Nanobody variants against a Clostridium DUF4160 domain-containing protein

Target sequence: MGELFRLYDFKVCMYNGDTDKHKEPHFHVYTNNGKSATISVSTGKILSGELDRKTLKIIQSILLKNKELFWDRWNNAVAFKKINRIDIKG

Starting nanobody (VHH): QVQLQESGGGLVQPGGSLRLSCAASGSISGIDYMGWYRQPPGKQREWVATILSSGSTYYADSVKGRFAISRDNAKNTVYLQMNDLKPEDTAVYYCNAVIYFRESWGQGTQVTVSS

Here is the predicted structure of the unmutated complex.
């Protein structure tokens, strides 16, 4: 499974071959309070689901600081390669 | 604030090639990504290729090895070289640019692959 990282009260995942529902690069966020969302790698926008605004802003900040890593992981996901974790220390 | 103008679409036979161009103008400083999407007849718009400001390129699996995205910084233009075209590549091709998660889109250029 393609967990990229966990932080605070949420985790971020990508999955191999996850191109059926969303036709753009994306990842998934799951929170401990049961919310989840699919987020665009390109725009940081919610494609489906919902997140608290604070969590969304944190995700968008992380994505902006780590753009190349998220694109590389997406490239691995669509190629059915191992999806390595991301070191978020920044 | 970024204006994008696509060109290079047309009618081509299977196995043929086309080069699409996307000229960016306006407030182009700080573009994070530029890329291509396409919308086949009756289907959702789908991602094709992206080039990051770093020069790194990424492709949808369906076009990998056949399409190449490139950038000419002097002309603020991104290209999509499309080789070994198939009928499934028939679509309106859209250029986009992203600055700080704000996206801008061109009007699209038609590519038709038909005998």
């Amino acid at each position: 499974m393609g967990e990229l990282f966990r932080l605070y009260d949420f985790k971020v995942c990508m999955y191999n071959g996850d191109t059926d529902k969303h036709k753009e690069p994306h990842f998934h966020v799951y929170t401990n309070n049961g919310k989840s969302a699919t987020i665009s790698v390109s725009t940081g926008k919610i494609l489906s689901g919902e997140l608290d605004r604070k969590t969304l802003k944190i995700i968008q900040s992380i994505l902006l600081k780590n753009k190349e890593l998220f694109w590389d992981r997406w490239n691995n996901a669509v190629a059915f390669k191992k999806i390595n974790r991301i070191d978020i220390k920044g | 604030q970024v204006q994008l103008q696509e060109s290079g679409g047309g009618l081509v036979q299977p196995g043929g090639s086309l080069r699409l161009s996307c000229a960016a103008s306006g407030s182009i400083s700080g573009i994070d990504y530029m890329g291509w999407y396409r919308q086949p007849p009756g289907k959702q718009r789908e991602w094709v290729a992206t080039i990051l400001s770093s020069g790194s390129t990424y492709y949808a699996d369906s076009v990998k090895g056949r399409f190449a995205i490139s950038r000419d910084n002097a002309k603020n233009t991104v290209y999509l070289q499309m080789n070994d075209l198939k009928p499934e590549d028939t679509a309106v091709y859209y250029c986009n640019a992203v600055i700080y998660f704000r996206e801008s889109w061109g009007q699209g250029t038609q590519v038709t692959v038909s005998s």

The site on the DUF4160 protein comprised loop residues Lys23 to Pro25 and Ser42 to Lys45, plus helical residues from Gln60 to Asn75. Binder Tyr33, Trp47, Thr50, Leu52 and Tyr58 surrounded target Trp71, while CDR3 reached target Thr43, Leu63 and Leu64. Numbering is sequential along each chain and follows no antibody scheme. All structures and binding outcomes were computed, with no experiment behind them.

1. Relative to the starting design, p.Thr50Asn was predicted to disfavor complex formation. Binder Thr50, in CDR2, had rested against target Trp71, whereas the variant could not be placed reliably. A polar amide may have suited the indole ring less than threonine, with its methyl group. The starting design remained the incumbent.

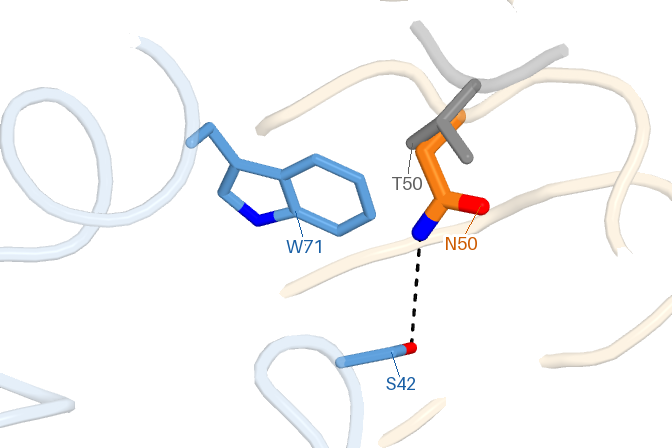
Binder p.Thr50Asn, with the old side chain gray, the new one orange, and target Ser42 and Trp71 blue. Throughout, dashed lines are the polar contacts of just the one model drawn; only those that persist from model to model count as bonds in the text.

2. Following p.Tyr33Thr, the binder was expected to bind more tightly. In CDR1, tyrosine had lain against target Ser42, Lys67 and Trp71; threonine only grazed Ser42 and Lys67. Reduced contact did not explain the gain, although the bulky ring may have fitted awkwardly. This variant became the incumbent.

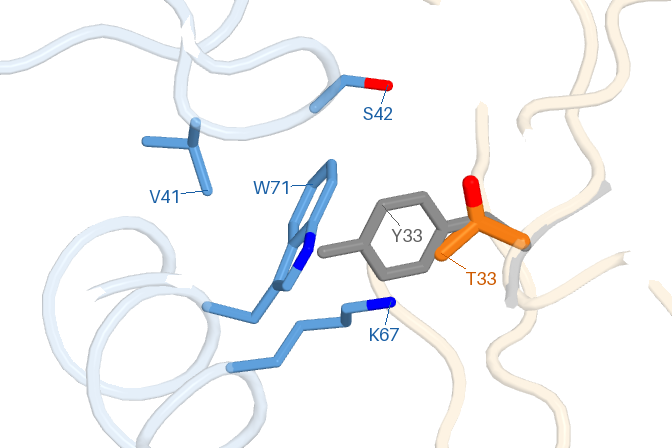
Binder p.Tyr33Thr beside target Ser42, Lys67 and Trp71.

3. The p.Thr50Glu variant's modelled grip was far looser than the incumbent's. Threonine's contact with target Trp71 gave way to an uncertain binding geometry. Burying a longer, charged side chain beside that ring was probably costly, and binder Thr50 stayed.

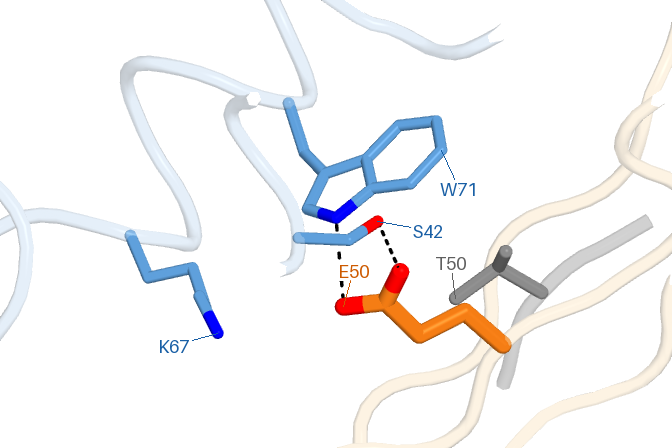
Binder p.Thr50Glu with target Ser42, Lys67 and Trp71.

4. The variant combining p.Leu52Gln and p.Phe101Asp honestly looked like a large step backward in the prediction. Binder Leu52 (CDR2) had contacted target Glu68 and Trp71, and binder Phe101 (CDR3) had covered target Thr43, Gly44, Gln60, Leu63 and Leu64. No dependable complex emerged. Both replacements made hydrophobic contact residues polar, so either could have been responsible; neither was kept.

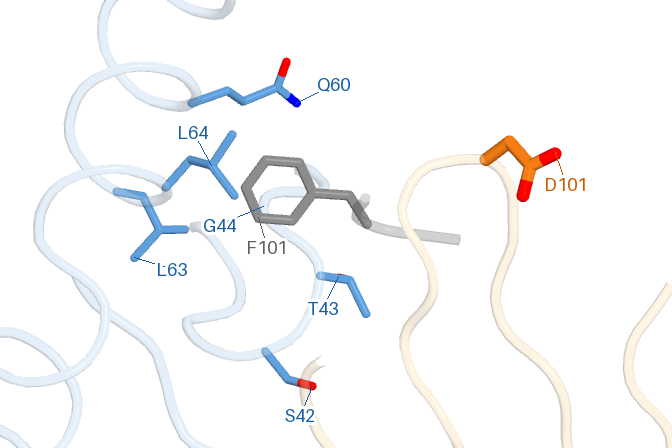
Binder p.Phe101Asp, laid onto the earlier pose, near target Thr43, Gln60, Leu63 and Leu64.

5. Note: p.Phe101Leu was expected to strengthen the complex greatly. Leucine retained the contacts with target Thr43, Gln60, Leu63 and Leu64, giving up Gly44. A smaller, branched hydrophobe plausibly fitted beside the target's leucines more comfortably than a rigid ring. Leu101 joined Thr33 in the incumbent.

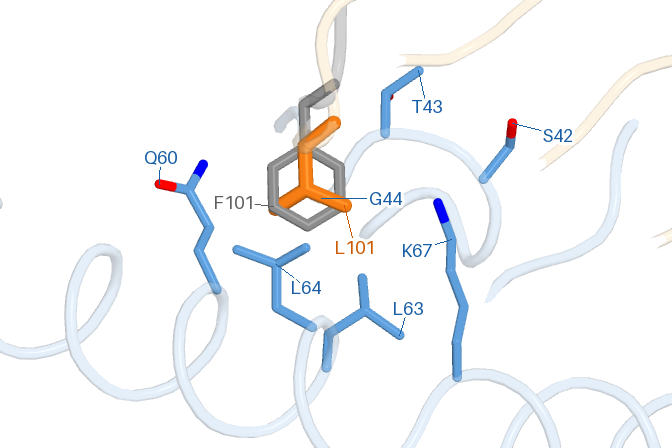
Binder p.Phe101Leu among target Thr43, Gly44, Gln60, Leu63 and Leu64.

6. Against the target, the p.Glu103Trp variant was computed to perform far worse than the incumbent. Binder Glu103, in CDR3, had leaned on target Thr43; with tryptophan, no trustworthy arrangement was found. The replacement added bulk and removed a negative charge near target Lys45, Glu103's salt-bridge partner in the starting design. Either could have hurt, and glutamate stayed.

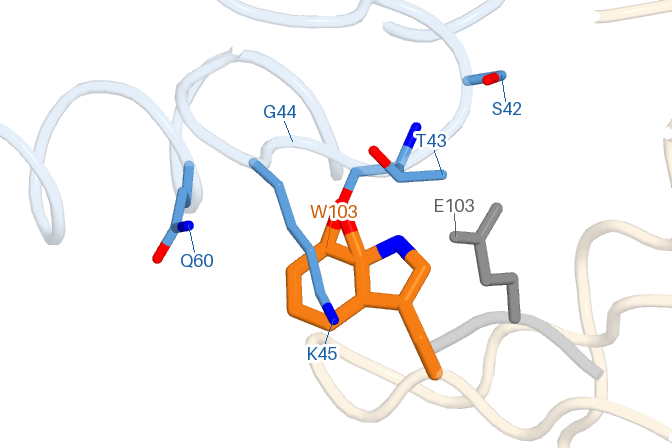
Binder p.Glu103Trp near target Thr43, Gly44 and Lys45.

7. Relative to the incumbent, p.Thr33Asn seemed in the model to disfavor complex formation. Threonine had brushed target Lys67. Asparagine hydrogen-bonded to target Ser42, but binder Leu101 lost contact with target Leu63. The new bond apparently did not repay that loss, so the variant was dropped.

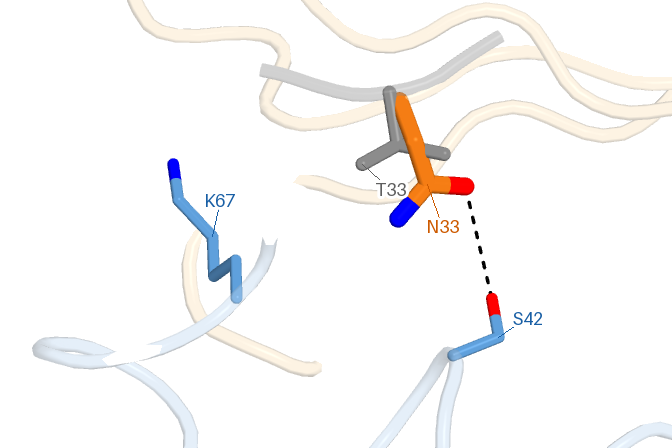
Binder p.Thr33Asn with target Ser42 and Lys67.

8. Following p.Leu101Tyr, the binder was predicted to bind much less tightly. Tyrosine kept target Gln60 but lost Thr43, Leu63 and Leu64. Its large, hydroxyl-bearing ring probably could not settle into this patch, consistent with leucine's earlier advantage over phenylalanine. Leucine was retained.

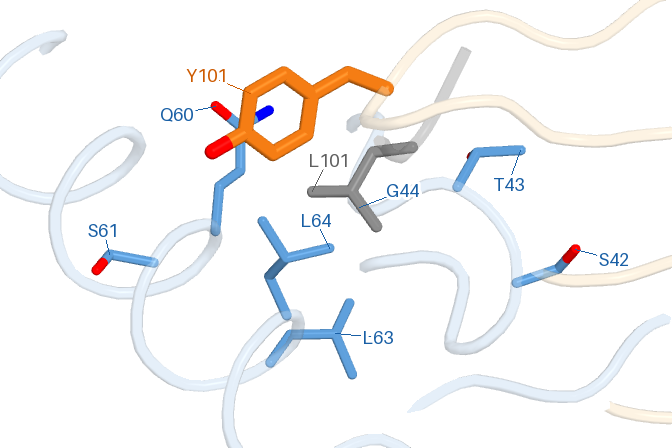
Binder p.Leu101Tyr near target Thr43, Gln60, Leu63 and Leu64.

9. The p.Leu101Ser variant's computed grip was much looser than before. Serine hydrogen-bonded to the backbone of target Thr43 but gave up leucine's nonpolar contacts. Smaller size alone therefore seemed insufficient: the patch apparently needed filling with a hydrophobic group. The incumbent stood.

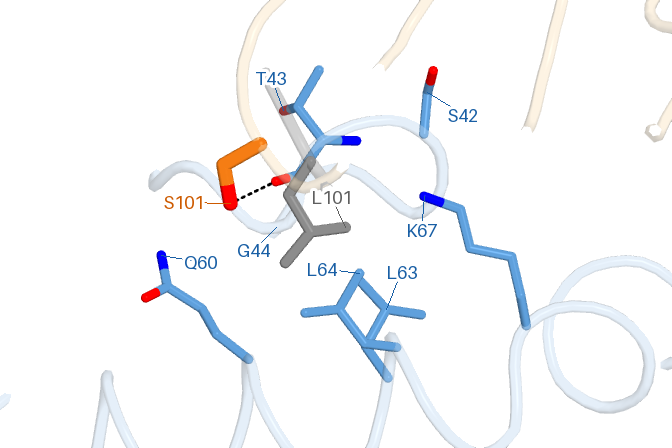
Binder p.Leu101Ser with target Thr43, Gln60, Leu63 and Leu64.

10. The p.Thr50Trp variant, as modelled, honestly looked like a major setback. Tryptophan kept target Trp71 and also reached Glu24, Pro25 and Ser42, but the binder shifted. Binder Tyr58 gained contact with target Trp74 and a hydrogen bond to Asn75. Binder Gln44 and Glu46 left target Lys23, and binder Trp47 traded its backbone hydrogen bond with Lys23 for simple contact. The added bulk likely displaced the framework, and the variant was discarded.

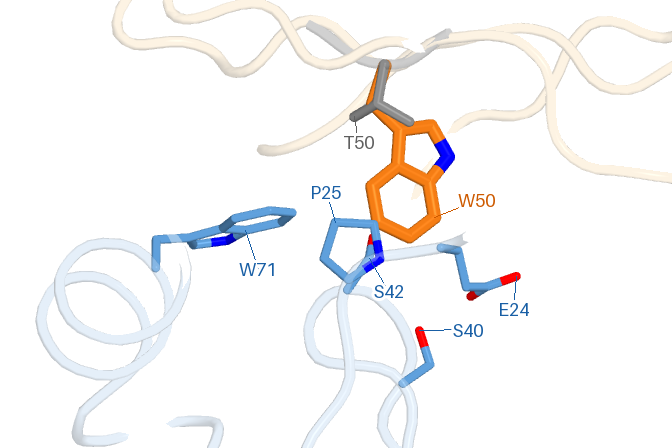
Binder p.Thr50Trp, with the old binder laid onto the new pose, near target Glu24, Pro25, Ser42 and Trp71.

11. Note: p.Ser54Glu together with p.Leu101Ser was expected to weaken the complex severely. Binder Ser54, in CDR2, had hydrogen-bonded to target Glu68, and binder Leu101 had covered the hydrophobic patch; the variant's placement was unresolved. Repulsion between the glutamates was possible, but Ser101 alone had already been very damaging, leaving Glu54's effect unknown. Neither was carried forward.

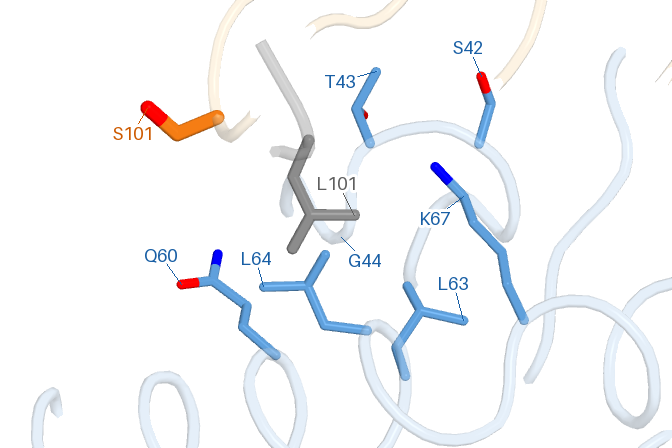
Binder p.Leu101Ser, laid onto the earlier pose, near target Thr43, Gln60, Leu63 and Leu64.

12. Against the target, the p.Tyr100Val variant was predicted to perform on par with the incumbent. Binder Tyr100, in CDR3, had skimmed target Leu64, and valine sat more closely against it. This contact appeared to count for little, and tyrosine stayed.

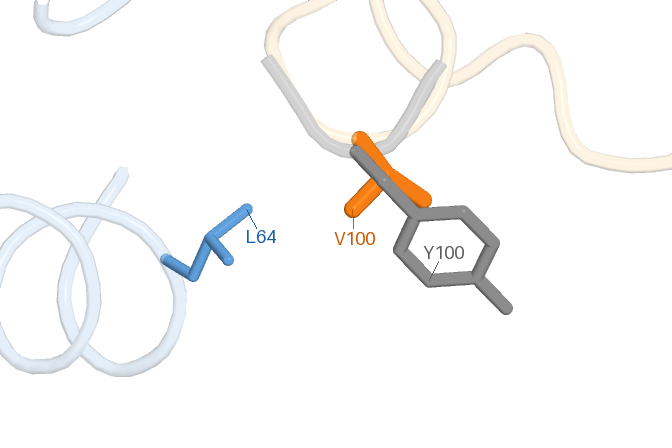
Binder p.Tyr100Val beside target Leu64.

13. Relative to the incumbent, p.Val98His was computed to disfavor complex formation strongly. Binder Val98, in CDR3, had made only glancing contact with target Ser42 and Lys67, yet histidine left no reliable docking. Those contacts hardly explained so large an effect; the ring may have crowded the interface or disturbed the loop. Valine was kept.

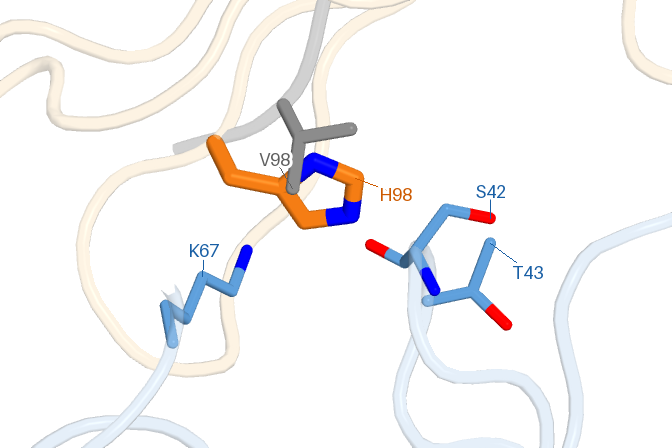
Binder p.Val98His near target Ser42, Thr43 and Lys67.

14. Following p.Tyr58Gln, the binder was expected to bind far less tightly. Binder Tyr58, in CDR2, had lain across target Trp71, Asp72 and Asn75, hydrogen-bonding to Asp72. Glutamine instead touched target Trp71 and Trp74 and hydrogen-bonded to Asn75, while binder Tyr100 closed on target Leu64. Binder Gln44 and Glu46 again left target Lys23, and binder Trp47 exchanged its backbone bond there for simple contact. The aromatic ring seemed to help orient the binder, and it was retained.

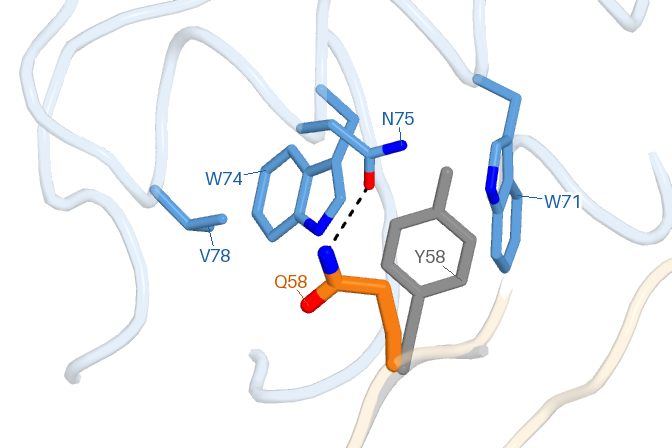
Binder p.Tyr58Gln, with the old binder laid onto the new pose, near target Trp71, Trp74 and Asn75.

15. The p.Tyr100Asp variant's predicted grip was about the same as before. Like tyrosine, aspartate only grazed target Leu64. Tolerance of a charge suggested an exposed position at the interface rim. The incumbent was unchanged.

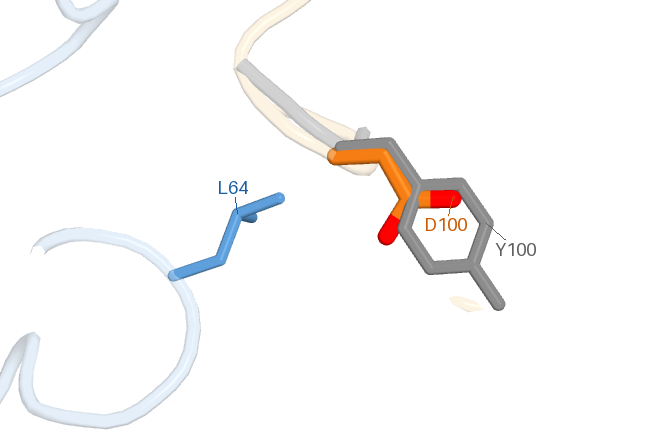
Binder p.Tyr100Asp beside target Leu64.

16. The variant pairing p.Thr33Glu with p.Tyr100Arg honestly looked like an improvement in the model. Where threonine had brushed target Lys67, glutamate formed a salt bridge with it, and also nestled against and hydrogen-bonded to target Ser42 and Trp71. Arginine met target Leu64 more fully than tyrosine had. These polar bonds and position 100's earlier indifference made Glu33 a plausible contributor, but neither replacement was tested alone. Both entered the incumbent.

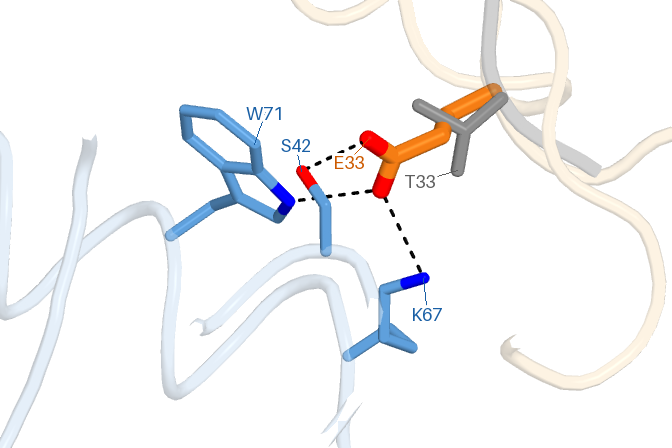
Binder p.Thr33Glu with target Ser42, Lys67 and Trp71.

17. Note: p.Ser54Lys was expected to leave the complex's strength essentially unchanged. Serine's hydrogen bond to target Glu68 gave way to a faint contact, with no salt bridge despite the opposite charges. That hydrogen bond appeared dispensable, but serine stayed.

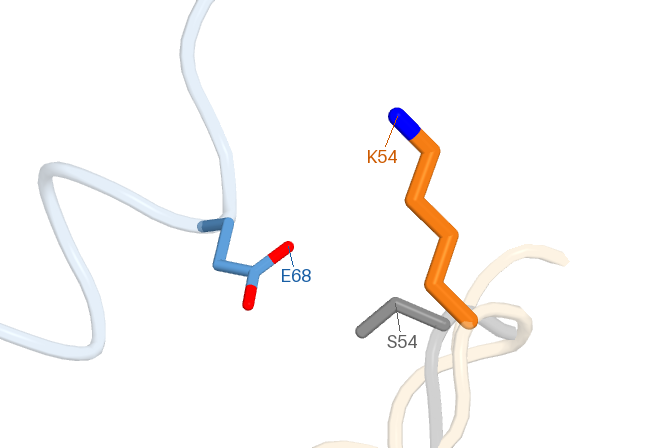
Binder p.Ser54Lys beside target Glu68.

18. Against the target, the p.Tyr58Thr variant was predicted to perform far worse than the incumbent. It could not be positioned with confidence. Threonine was probably too short to reproduce tyrosine's coverage of target Trp71, Asp72 and Asn75 or its bond to Asp72, and like glutamine it lacked the ring. Tyrosine remained.

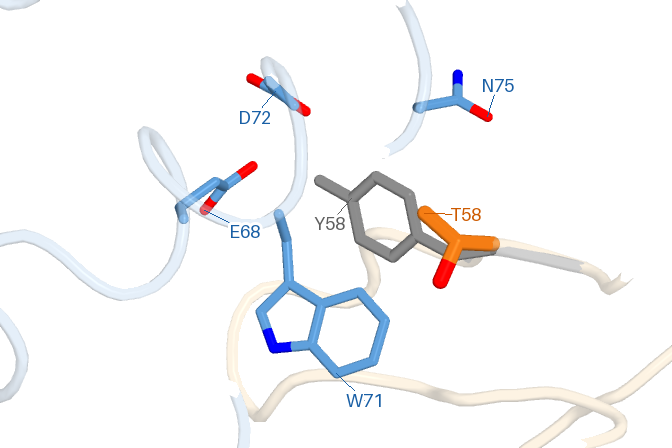
Binder p.Tyr58Thr, laid onto the earlier pose, near target Trp71, Asp72 and Asn75.

The best design was variant 16, which differed from the start by p.Tyr33Glu, p.Tyr100Arg and p.Phe101Leu. Its predicted binding was far better than the starting design's, and its interface was modelled with confidence.

Final sequence: QVQLQESGGGLVQPGGSLRLSCAASGSISGIDEMGWYRQPPGKQREWVATILSSGSTYYADSVKGRFAISRDNAKNTVYLQMNDLKPEDTAVYYCNAVIRLRESWGQGTQVTVSS

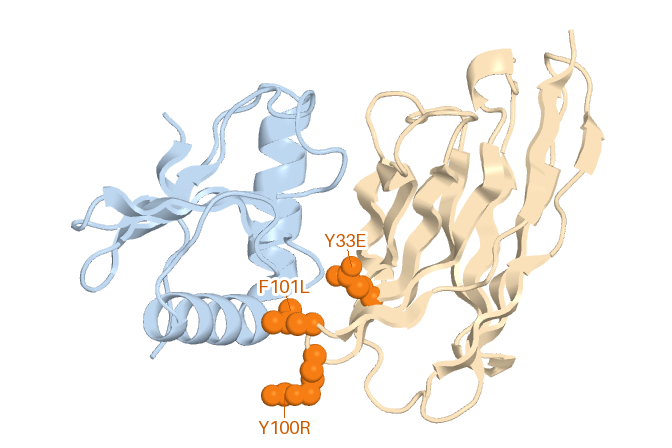
The whole final complex, with the target pale blue, the binder pale orange and the side chains that differ from the start as orange spheres.

The predictions favored a medium-sized aliphatic residue at binder position 101, facing target Thr43, Gln60, Leu63 and Leu64: leucine far outdid phenylalanine, tyrosine and serine. Around target Trp71, they favored the binder's compact Thr50 and aromatic Tyr58, in a pose preserving the backbone hydrogen bond between binder Trp47 and target Lys23. At binder position 33, threonine beat tyrosine and asparagine, while glutamate reaching target Lys67 did best, though only tested alongside Arg100.

Binder position 100 tolerated varied chemistry, and position 54 accepted lysine. The predictions argued against bulkier rings in place of binder Val98 or Glu103, larger or more polar residues at 50, removing the ring at 58, and making 52 and 101 polar together. New hydrogen bonds or broader contact brought no predicted benefit when the hydrophobic patch or the framework's hold on target Lys23 was compromised.